Reading an antibody interface on a Methylobacterium BON domain protein

The surface this antibody covers is a stretch of strands, with neighbouring loops and the edge of a helix, on a BON domain-containing protein from an unclassified Methylobacterium. It mixes greasy side chains with arginines. Every structure and outcome here is computed, and nothing has been measured in an assay.

The target sequence: MPDTLGSRMDALSERRPSAYRVLLLAKTGAVIGMVRISVQDDDEAIERAKAMVDGHAVELWDGLRFIELFRPVD

The starting antibody Fv: VH: QVQLQQSGAELMKPGASVKISCKSTGYSLKNNGMEWIKQRPGHGLEWIGEIFPYFGVINYNEKFKGKATFTADTSSNTAYMQLSSLTFEDSAVYYCARPGLLEFSFLIAYWGQGTSVTVSS VL: DIVMTQSPSSLSASLGGRVTITCKASQDIGRLLGWYQHRPGKGPRLLIHYASSLQPGIPSRFSGGGSGRDYSFNISNLEPEDIATYYCLQDFSTDTFGGGTKLEIK

Folding the sequences together gives this model.
Amino acid sequence: MPDTLGSRMDALSERRPSAYRVLLLAKTGAVIGMVRISVQDDDEAIERAKAMVDGHAVELWDGLRFIELFRPVD
Amino acid sequence: QVQLQQSGAELMKPGASVKISCKSTGYSLKNNGMEWIKQRPGHGLEWIGEIFPYFGVINYNEKFKGKATFTADTSSNTAYMQLSSLTFEDSAVYYCARPGLLEFSFLIAYWGQGTSVTVSS
Amino acid sequence: DIVMTQSPSSLSASLGGRVTITCKASQDIGRLLGWYQHRPGKGPRLLIHYASSLQPGIPSRFSGGGSGRDYSFNISNLEPEDIATYYCLQDFSTDTFGGGTKLEIK
């Protein structure tokens, strides 16, 4: 029987939690709102942020790490 | 100027429900979010959760799931929190609040004046 | 959830003195931490964001620092209006407040 308690603790201690945020932008470029999203990685965060574009551009961040700006299609 | 005006103090009996309002001026609630904070006497500040009407998102602190319910009336720029099945532990000052969005900080920067809820027999 | 351990829970200092308050996070929060002042009869006030950045209009006698899991907050030249409870708040994920530090001036 494997003893995974020590391994489980090590695996958990190696993970950095994400701080993904999506910022809602006015047409002027001003930030007018935000939402926290709970996703596992950048690829999932990008998919979620793209789905949130609805007339306003959005910015995707992980903490202070800028990831991408998504603009509505004209 | 951003202002958050909360409803007045409430004296409640155990088992009842109460609904606290928070009217926003200076910003549109439709496009923004609102957060709710509890301060129990002799205790610190506890985050209850948040509502983001534009995104259709509500996030609750796990401790308050089933206790707190958030709604918003974007036409009147007013957010609401309902507390159900009140107990003595729900006696606290409750704040609505929103982030300042300063230098990409999402920390709460605007606070309502607080609504005192007292639960007694 | 991220746990914020704030120390001390209370402290007493003299006018013109200096105090230090610390917060330790249960994991790296990337300096996504603020410090709040909560004076009796008033709503909380944000003093510092991003661990060390002073909010507009806040006196420079307030300061903060740290990174990773370990953060500090300092008040120098203590004044009577500094009587308050001070809180750290992380917003790396959901919001979690520290337990607070009640400051008295003797």

Numbering runs sequentially along each chain. Antibody residues are called heavy or light, and the others belong to the target. Each mutant is compared with the baseline, the best design so far.

Should we worry about swapping heavy asparagine 31 to tyrosine? Result: no, it should enhance predicted binding. In CDR-H1, the asparagine only grazes the target's Leu24, Ile32 and Gly33, whereas the tyrosine rests against Leu24 and Ile32. A broad ring probably covers these hydrophobic side chains better than a small amide can. This mutant becomes the baseline.

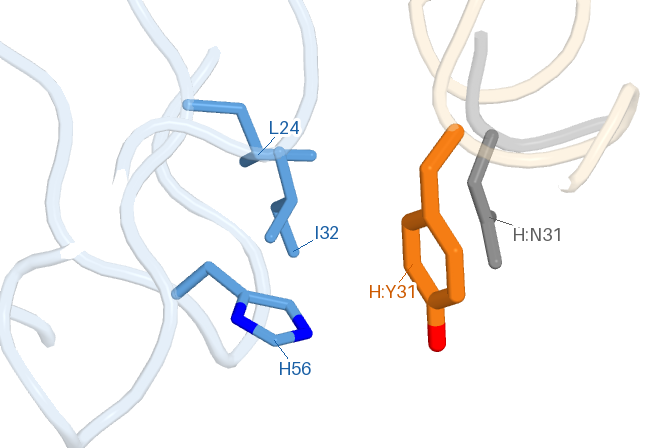
Heavy asparagine 31 to tyrosine, with the old side chain gray, the new one orange and the target's Leu24, Ile32 and His56 blue. Throughout, dashed lines are the polar contacts of just the one model drawn; some don't hold up in repeat predictions, and the text doesn't count them.

Would heavy valine 57 to tyrosine, with light leucine 32 to tyrosine, hurt binding? Result: no real effect is predicted. Heavy position 57 touches the target's Val35 either way, while light Tyr32 firms up a faint contact with its Ala19 and Arg21. A backbone hydrogen bond to target Arg36 passes from light Ser93 to Thr94. The extra bulk brings no evident gain, and the baseline stays.

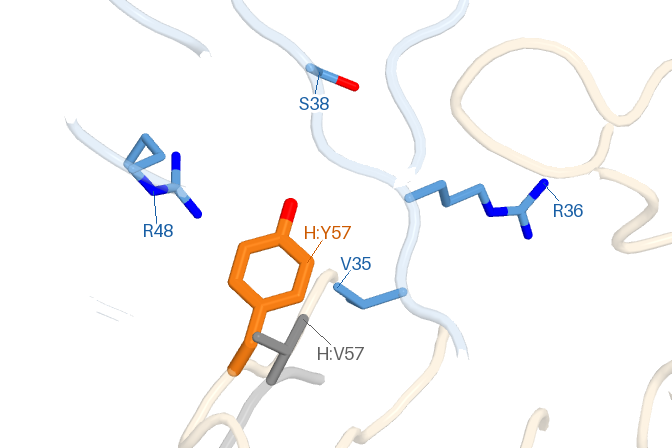
Heavy valine 57 to tyrosine, with target Val35, Arg36, Ser38 and Arg48.

What is the verdict on heavy glutamate 50 to proline, with light tyrosine 50 to phenylalanine? Result: detrimental, by prediction. The glutamate, in CDR-H2, forms a salt bridge with target Arg36, and proline makes no lasting contact. The light-chain ring lies against target Leu64 with or without its hydroxyl. The lost charge pair is the likelier cause, though proline may also strain the backbone. Neither swap is kept.

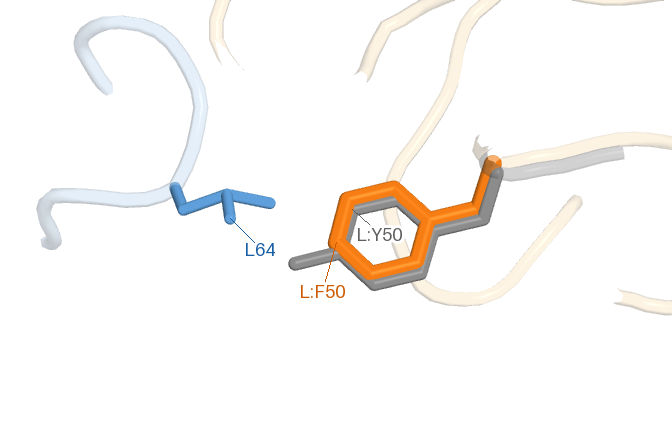
Light tyrosine 50 to phenylalanine beside target Leu64, with the old binder laid onto the new pose.

Is there cause for concern in heavy glutamate 50 to arginine, with light aspartate 91 to glutamine? Result: yes, binding is predicted to worsen greatly. In the baseline, heavy Glu50 pairs with target Arg36, and light Asp91 in CDR-L3 makes backbone hydrogen bonds to target Arg21 and Arg36. The mutant cannot be placed reliably, so its contacts are unknown. Removing both acids and adding a positive charge plausibly repels these arginines. We keep the baseline.

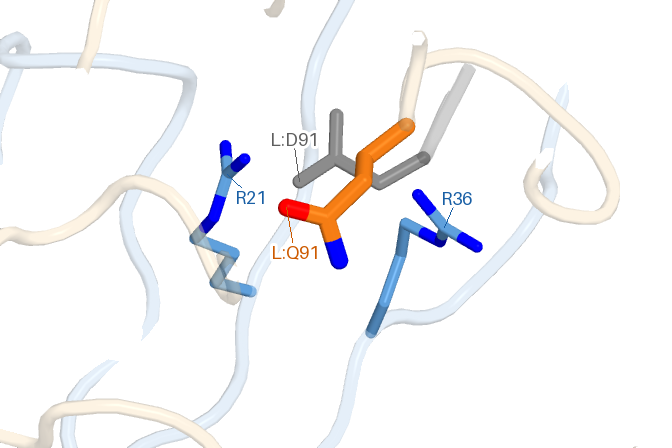
Light aspartate 91 to glutamine, with target Arg21 and Arg36.

Would heavy phenylalanine 104 to valine weaken the hold? Result: likely not, as predicted binding hardly moves. This CDR-H3 residue leans on the target's Leu23, Trp61 and Leu64 and makes a backbone hydrogen bond to its Arg21. Valine merely brushes Leu64. The ring's contacts apparently contribute little on balance, however impressive they look. The baseline stands.

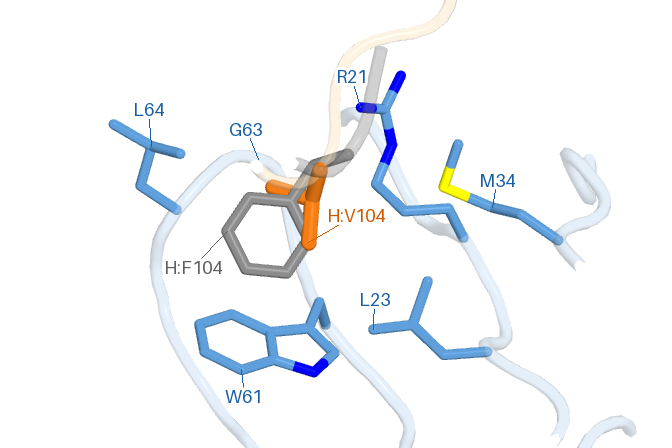
Heavy phenylalanine 104 to valine, with target Arg21, Leu23, Trp61 and Leu64.

How do we judge heavy phenylalanine 106 to methionine? Result: neutral in the prediction. Also in CDR-H3, the phenylalanine lies across the target's Arg21, Met34, Val35 and Arg36, and methionine reaches all of them but Arg21. A flexible hydrophobic chain seems an adequate substitute for the ring, but the swap is not adopted.

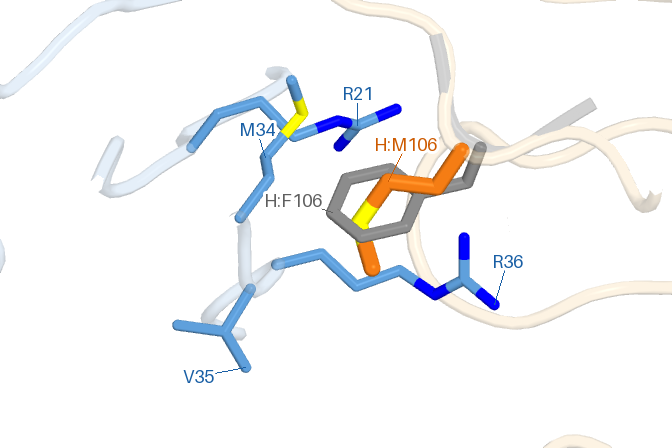
Heavy phenylalanine 106 to methionine, with target Arg21, Met34, Val35 and Arg36.

Might heavy phenylalanine 55 to tyrosine, with heavy phenylalanine 104 to glutamine, spoil binding? Result: no, predicted binding seems to be left alone. Tyr55 keeps the target's Val35 and Met52 and hydrogen bonds to the Met52 backbone, but gives up Leu24 and Met34. Gln104 loses the old ring's contacts. The pose shifts, bringing heavy Tyr31 and Asn32 into hydrogen bonds with the target backbone while heavy Tyr54 leaves target His56. Gains and losses may cancel, and the baseline remains.

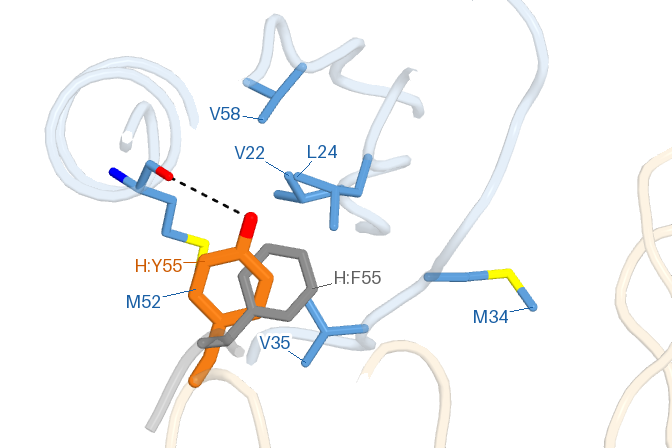
Heavy phenylalanine 55 to tyrosine, with target Leu24, Met34, Val35 and Met52.

Would heavy phenylalanine 106 to glutamate, with light aspartate 28 to leucine, hurt? Result: yes, it is predicted to hurt. Glu106 still touches target Met34 and forms a salt bridge with Arg36, but loses Arg21 and Val35, and heavy Glu35 loses its own bridge to Arg36. Light Leu28 drops the aspartate's contact with target Pro17. The new acid may simply displace an existing partner at the cost of hydrophobic cover, though either swap could be responsible. Both are set aside.

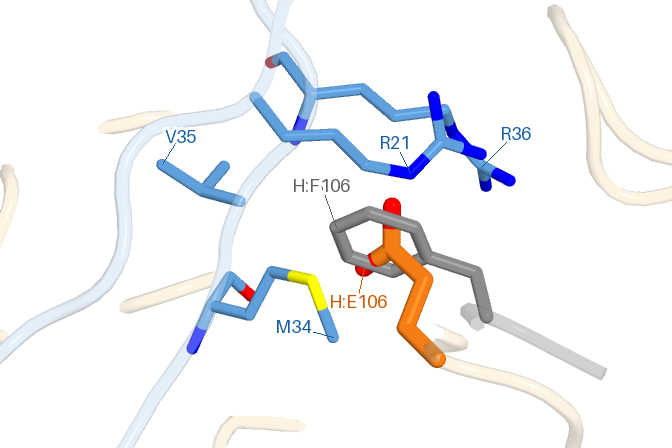
Heavy phenylalanine 106 to glutamate, with target Arg21, Met34, Val35 and Arg36.

And the verdict on heavy glutamate 50 to arginine, with light arginine 31 to leucine? Result: predicted to be detrimental. No trustworthy pose emerges. Light Arg31 has no stable contact in the baseline, so suspicion falls on replacing the acid that pairs with target Arg36. Every mutant so far that removes heavy Glu50 fares worse, although each carries another swap. The baseline holds.

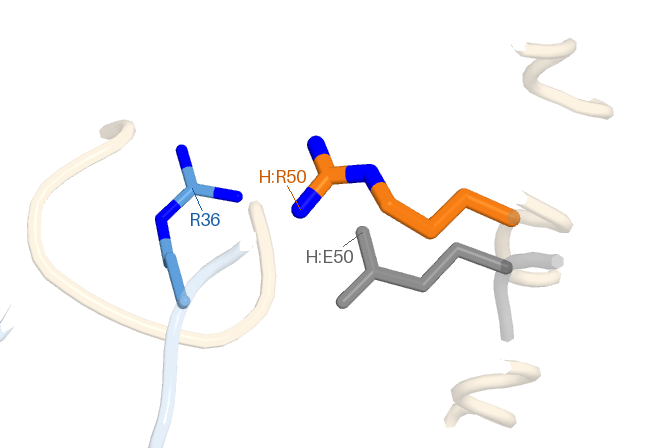
Heavy glutamate 50 to arginine, with target Arg36.

Should light leucine 32 to arginine, with light serine 93 to tyrosine, worry us? Result: no, the prediction stays about level. Light position 32 trades a glancing contact with the target's Ala19 and Arg21 for one with its Gly63 and Leu64. Tyr93 spreads over target Pro17, Ser18, Arg36, Ile37 and Ser38, and light Thr94 takes over the serine's backbone hydrogen bond to Arg36. The contacts do not explain why this wider footprint earns nothing. Neither swap is retained.

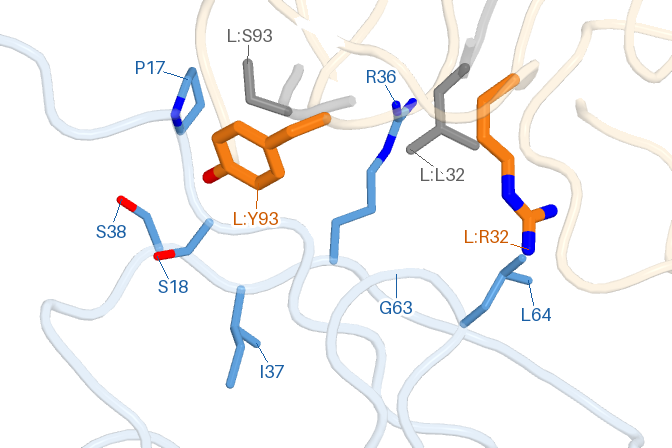
Light serine 93 to tyrosine and light leucine 32 to arginine, with target Pro17, Ser18, Arg36 and Leu64.

Would heavy phenylalanine 106 to isoleucine, with light glycine 30 to arginine, loosen the grip? Result: probably no real effect on modelled binding. Isoleucine keeps the target's Arg21, Met34 and Arg36, though not Val35, which again suggests that hydrophobic bulk suffices. Where the glycine had no firm contact, light Arg30 forms a salt bridge with target Asp62 but also approaches target Arg16, so attraction and repulsion may offset each other. The baseline is unchanged.

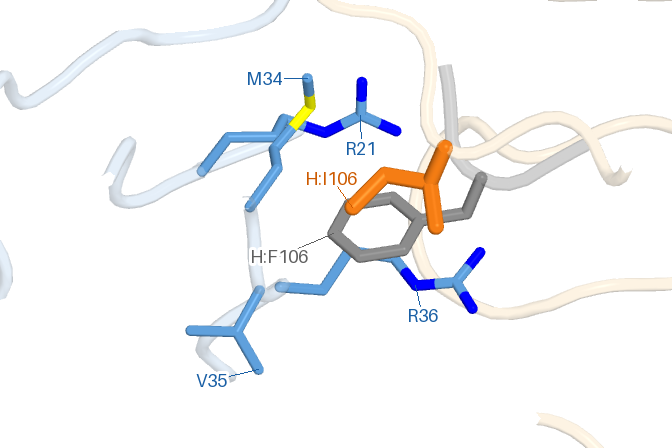
Heavy phenylalanine 106 to isoleucine, with target Arg21, Met34, Val35 and Arg36.

What should we make of heavy asparagine 32 to valine, with heavy phenylalanine 104 to glycine? Result: beneficial, as computed. Val32 skims the target's Ile32 and Gly33, where the asparagine skimmed only Ile32. Gly104 gives up all the ring's contacts, while light Leu32 settles against target Leu64 and light Asp28 leaves target Pro17. These changes do not clearly explain the gain, and neither swap can claim it alone. Both enter the baseline.

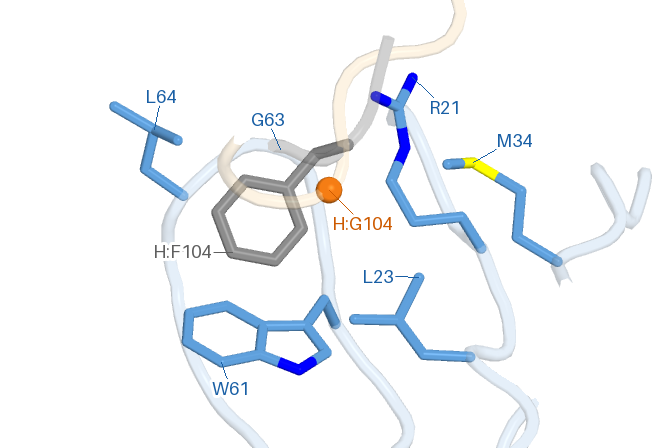
Heavy phenylalanine 104 to glycine, with target Arg21, Leu23, Trp61 and Leu64.

Need we worry about heavy phenylalanine 52 to asparagine, with light phenylalanine 92 to leucine? Result: no, predicted binding improves greatly. The heavy ring sat on the target's Met34 and Val35; asparagine keeps Val35 and hydrogen bonds to the Met34 backbone. Light Leu92 keeps target Ala19 and gains Pro17, losing Ser18 and a backbone hydrogen bond to Arg21.

Nearby, heavy Val32 now bonds backbone to backbone with target Ile32, and heavy Phe55 reaches target Val22 and Val58, although it and heavy Leu101 leave Met34. Smaller side chains may let the loops seat better along the strand, but the credit cannot be divided. This mutant becomes the baseline.

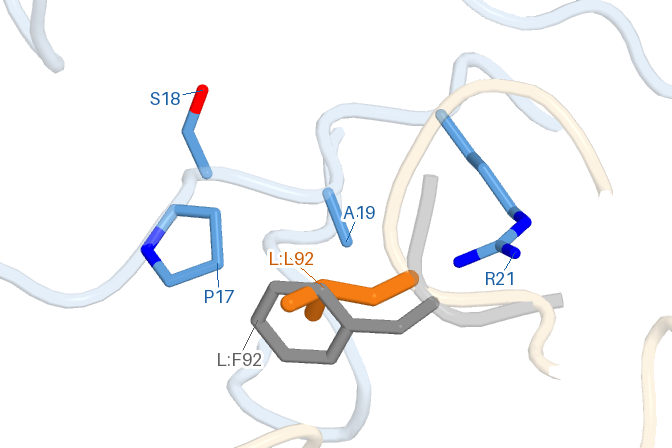
Light phenylalanine 92 to leucine, with target Pro17, Ser18, Ala19 and Arg21.

Would heavy tyrosine 31 to serine, with heavy tyrosine 54 to serine, hurt? Result: yes, it is predicted to hurt badly. Ser31 hydrogen bonds to the backbone of target Ile32, but no longer covers that side chain or Leu24. Ser54 loses the ring's contacts with target Leu24 and His56 and its hydrogen bond to the Asp54 backbone. Heavy Val32's backbone bond goes too. Serines are probably too small and polar for this patch, so the tyrosines stay.

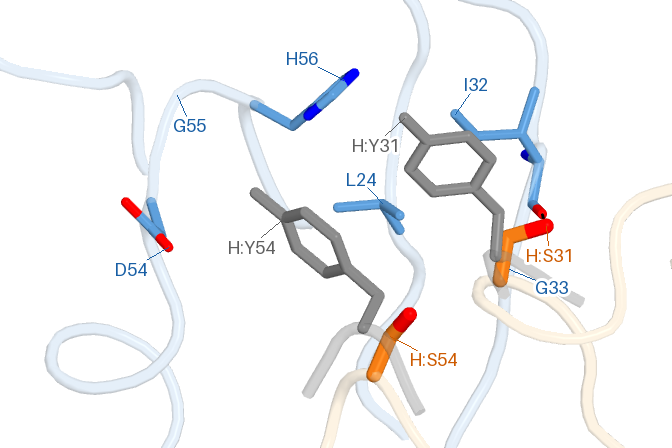
Heavy tyrosines 31 and 54 to serine, with target Leu24, Ile32, Asp54 and His56.

What is our verdict on heavy tyrosine 31 to methionine, with heavy leucine 101 to glycine? Result: detrimental to predicted binding. Methionine reaches target Leu24 but misses Ile32, and glycine abandons the leucine's contacts with target Val31, Ile32 and Gly33. Heavy Val32 loses its backbone bond, and heavy Pro99 leaves target Met34. Both swaps uncover Ile32, which may account for the decline. Neither is carried forward.

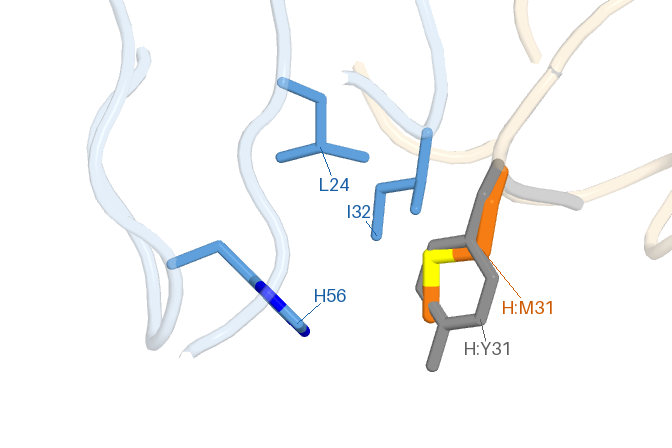
Heavy tyrosine 31 to methionine, with target Leu24, Ile32 and His56.

The best design overall therefore carries heavy Tyr31, Val32, Asn52 and Gly104 with light Leu92. It is predicted to bind far better than the start, with a confidently modelled interface.

Its sequence: VH: QVQLQQSGAELMKPGASVKISCKSTGYSLKYVGMEWIKQRPGHGLEWIGEINPYFGVINYNEKFKGKATFTADTSSNTAYMQLSSLTFEDSAVYYCARPGLLEGSFLIAYWGQGTSVTVSS VL: DIVMTQSPSSLSASLGGRVTITCKASQDIGRLLGWYQHRPGKGPRLLIHYASSLQPGIPSRFSGGGSGRDYSFNISNLEPEDIATYYCLQDLSTDTFGGGTKLEIK

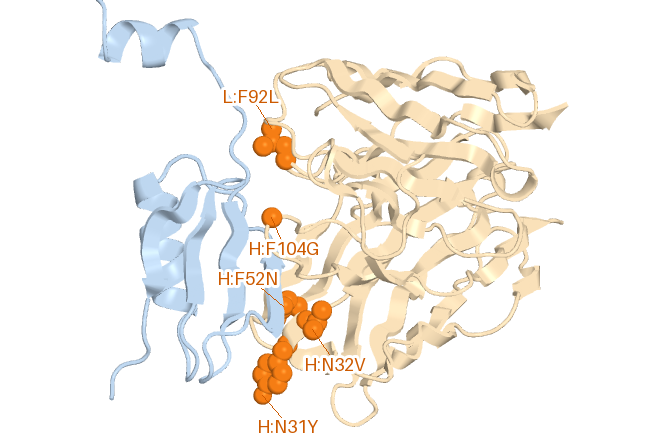
The final complex, with the target pale blue, the binder pale orange and side chains that differ from the start as orange spheres.

So what does this target want? The predictions favor acids around its arginines: heavy Glu35 and Glu50 and light Asp95 pair with Arg36, and light Asp91 with both Arg21 and Arg36. They favor hydrophobic cover over the target's Leu24 and Ile32, supplied by rings at heavy 31, 54 and 55 and leucine at heavy 101. Along the target strand from Ile32 to Arg36, they favor hydrogen bonds to the backbone, as from heavy Val32 and Asn52, the latter arriving together with a leucine at light 92.

Heavy 106 appears to need a hydrophobic side chain, aromatic or not, while heavy 104 can do without a side chain altogether. Judging from paired swaps, the things to avoid are proline or arginine at heavy 50, an acid at heavy 106, and shrinking the side chains that cover target Leu24 and Ile32.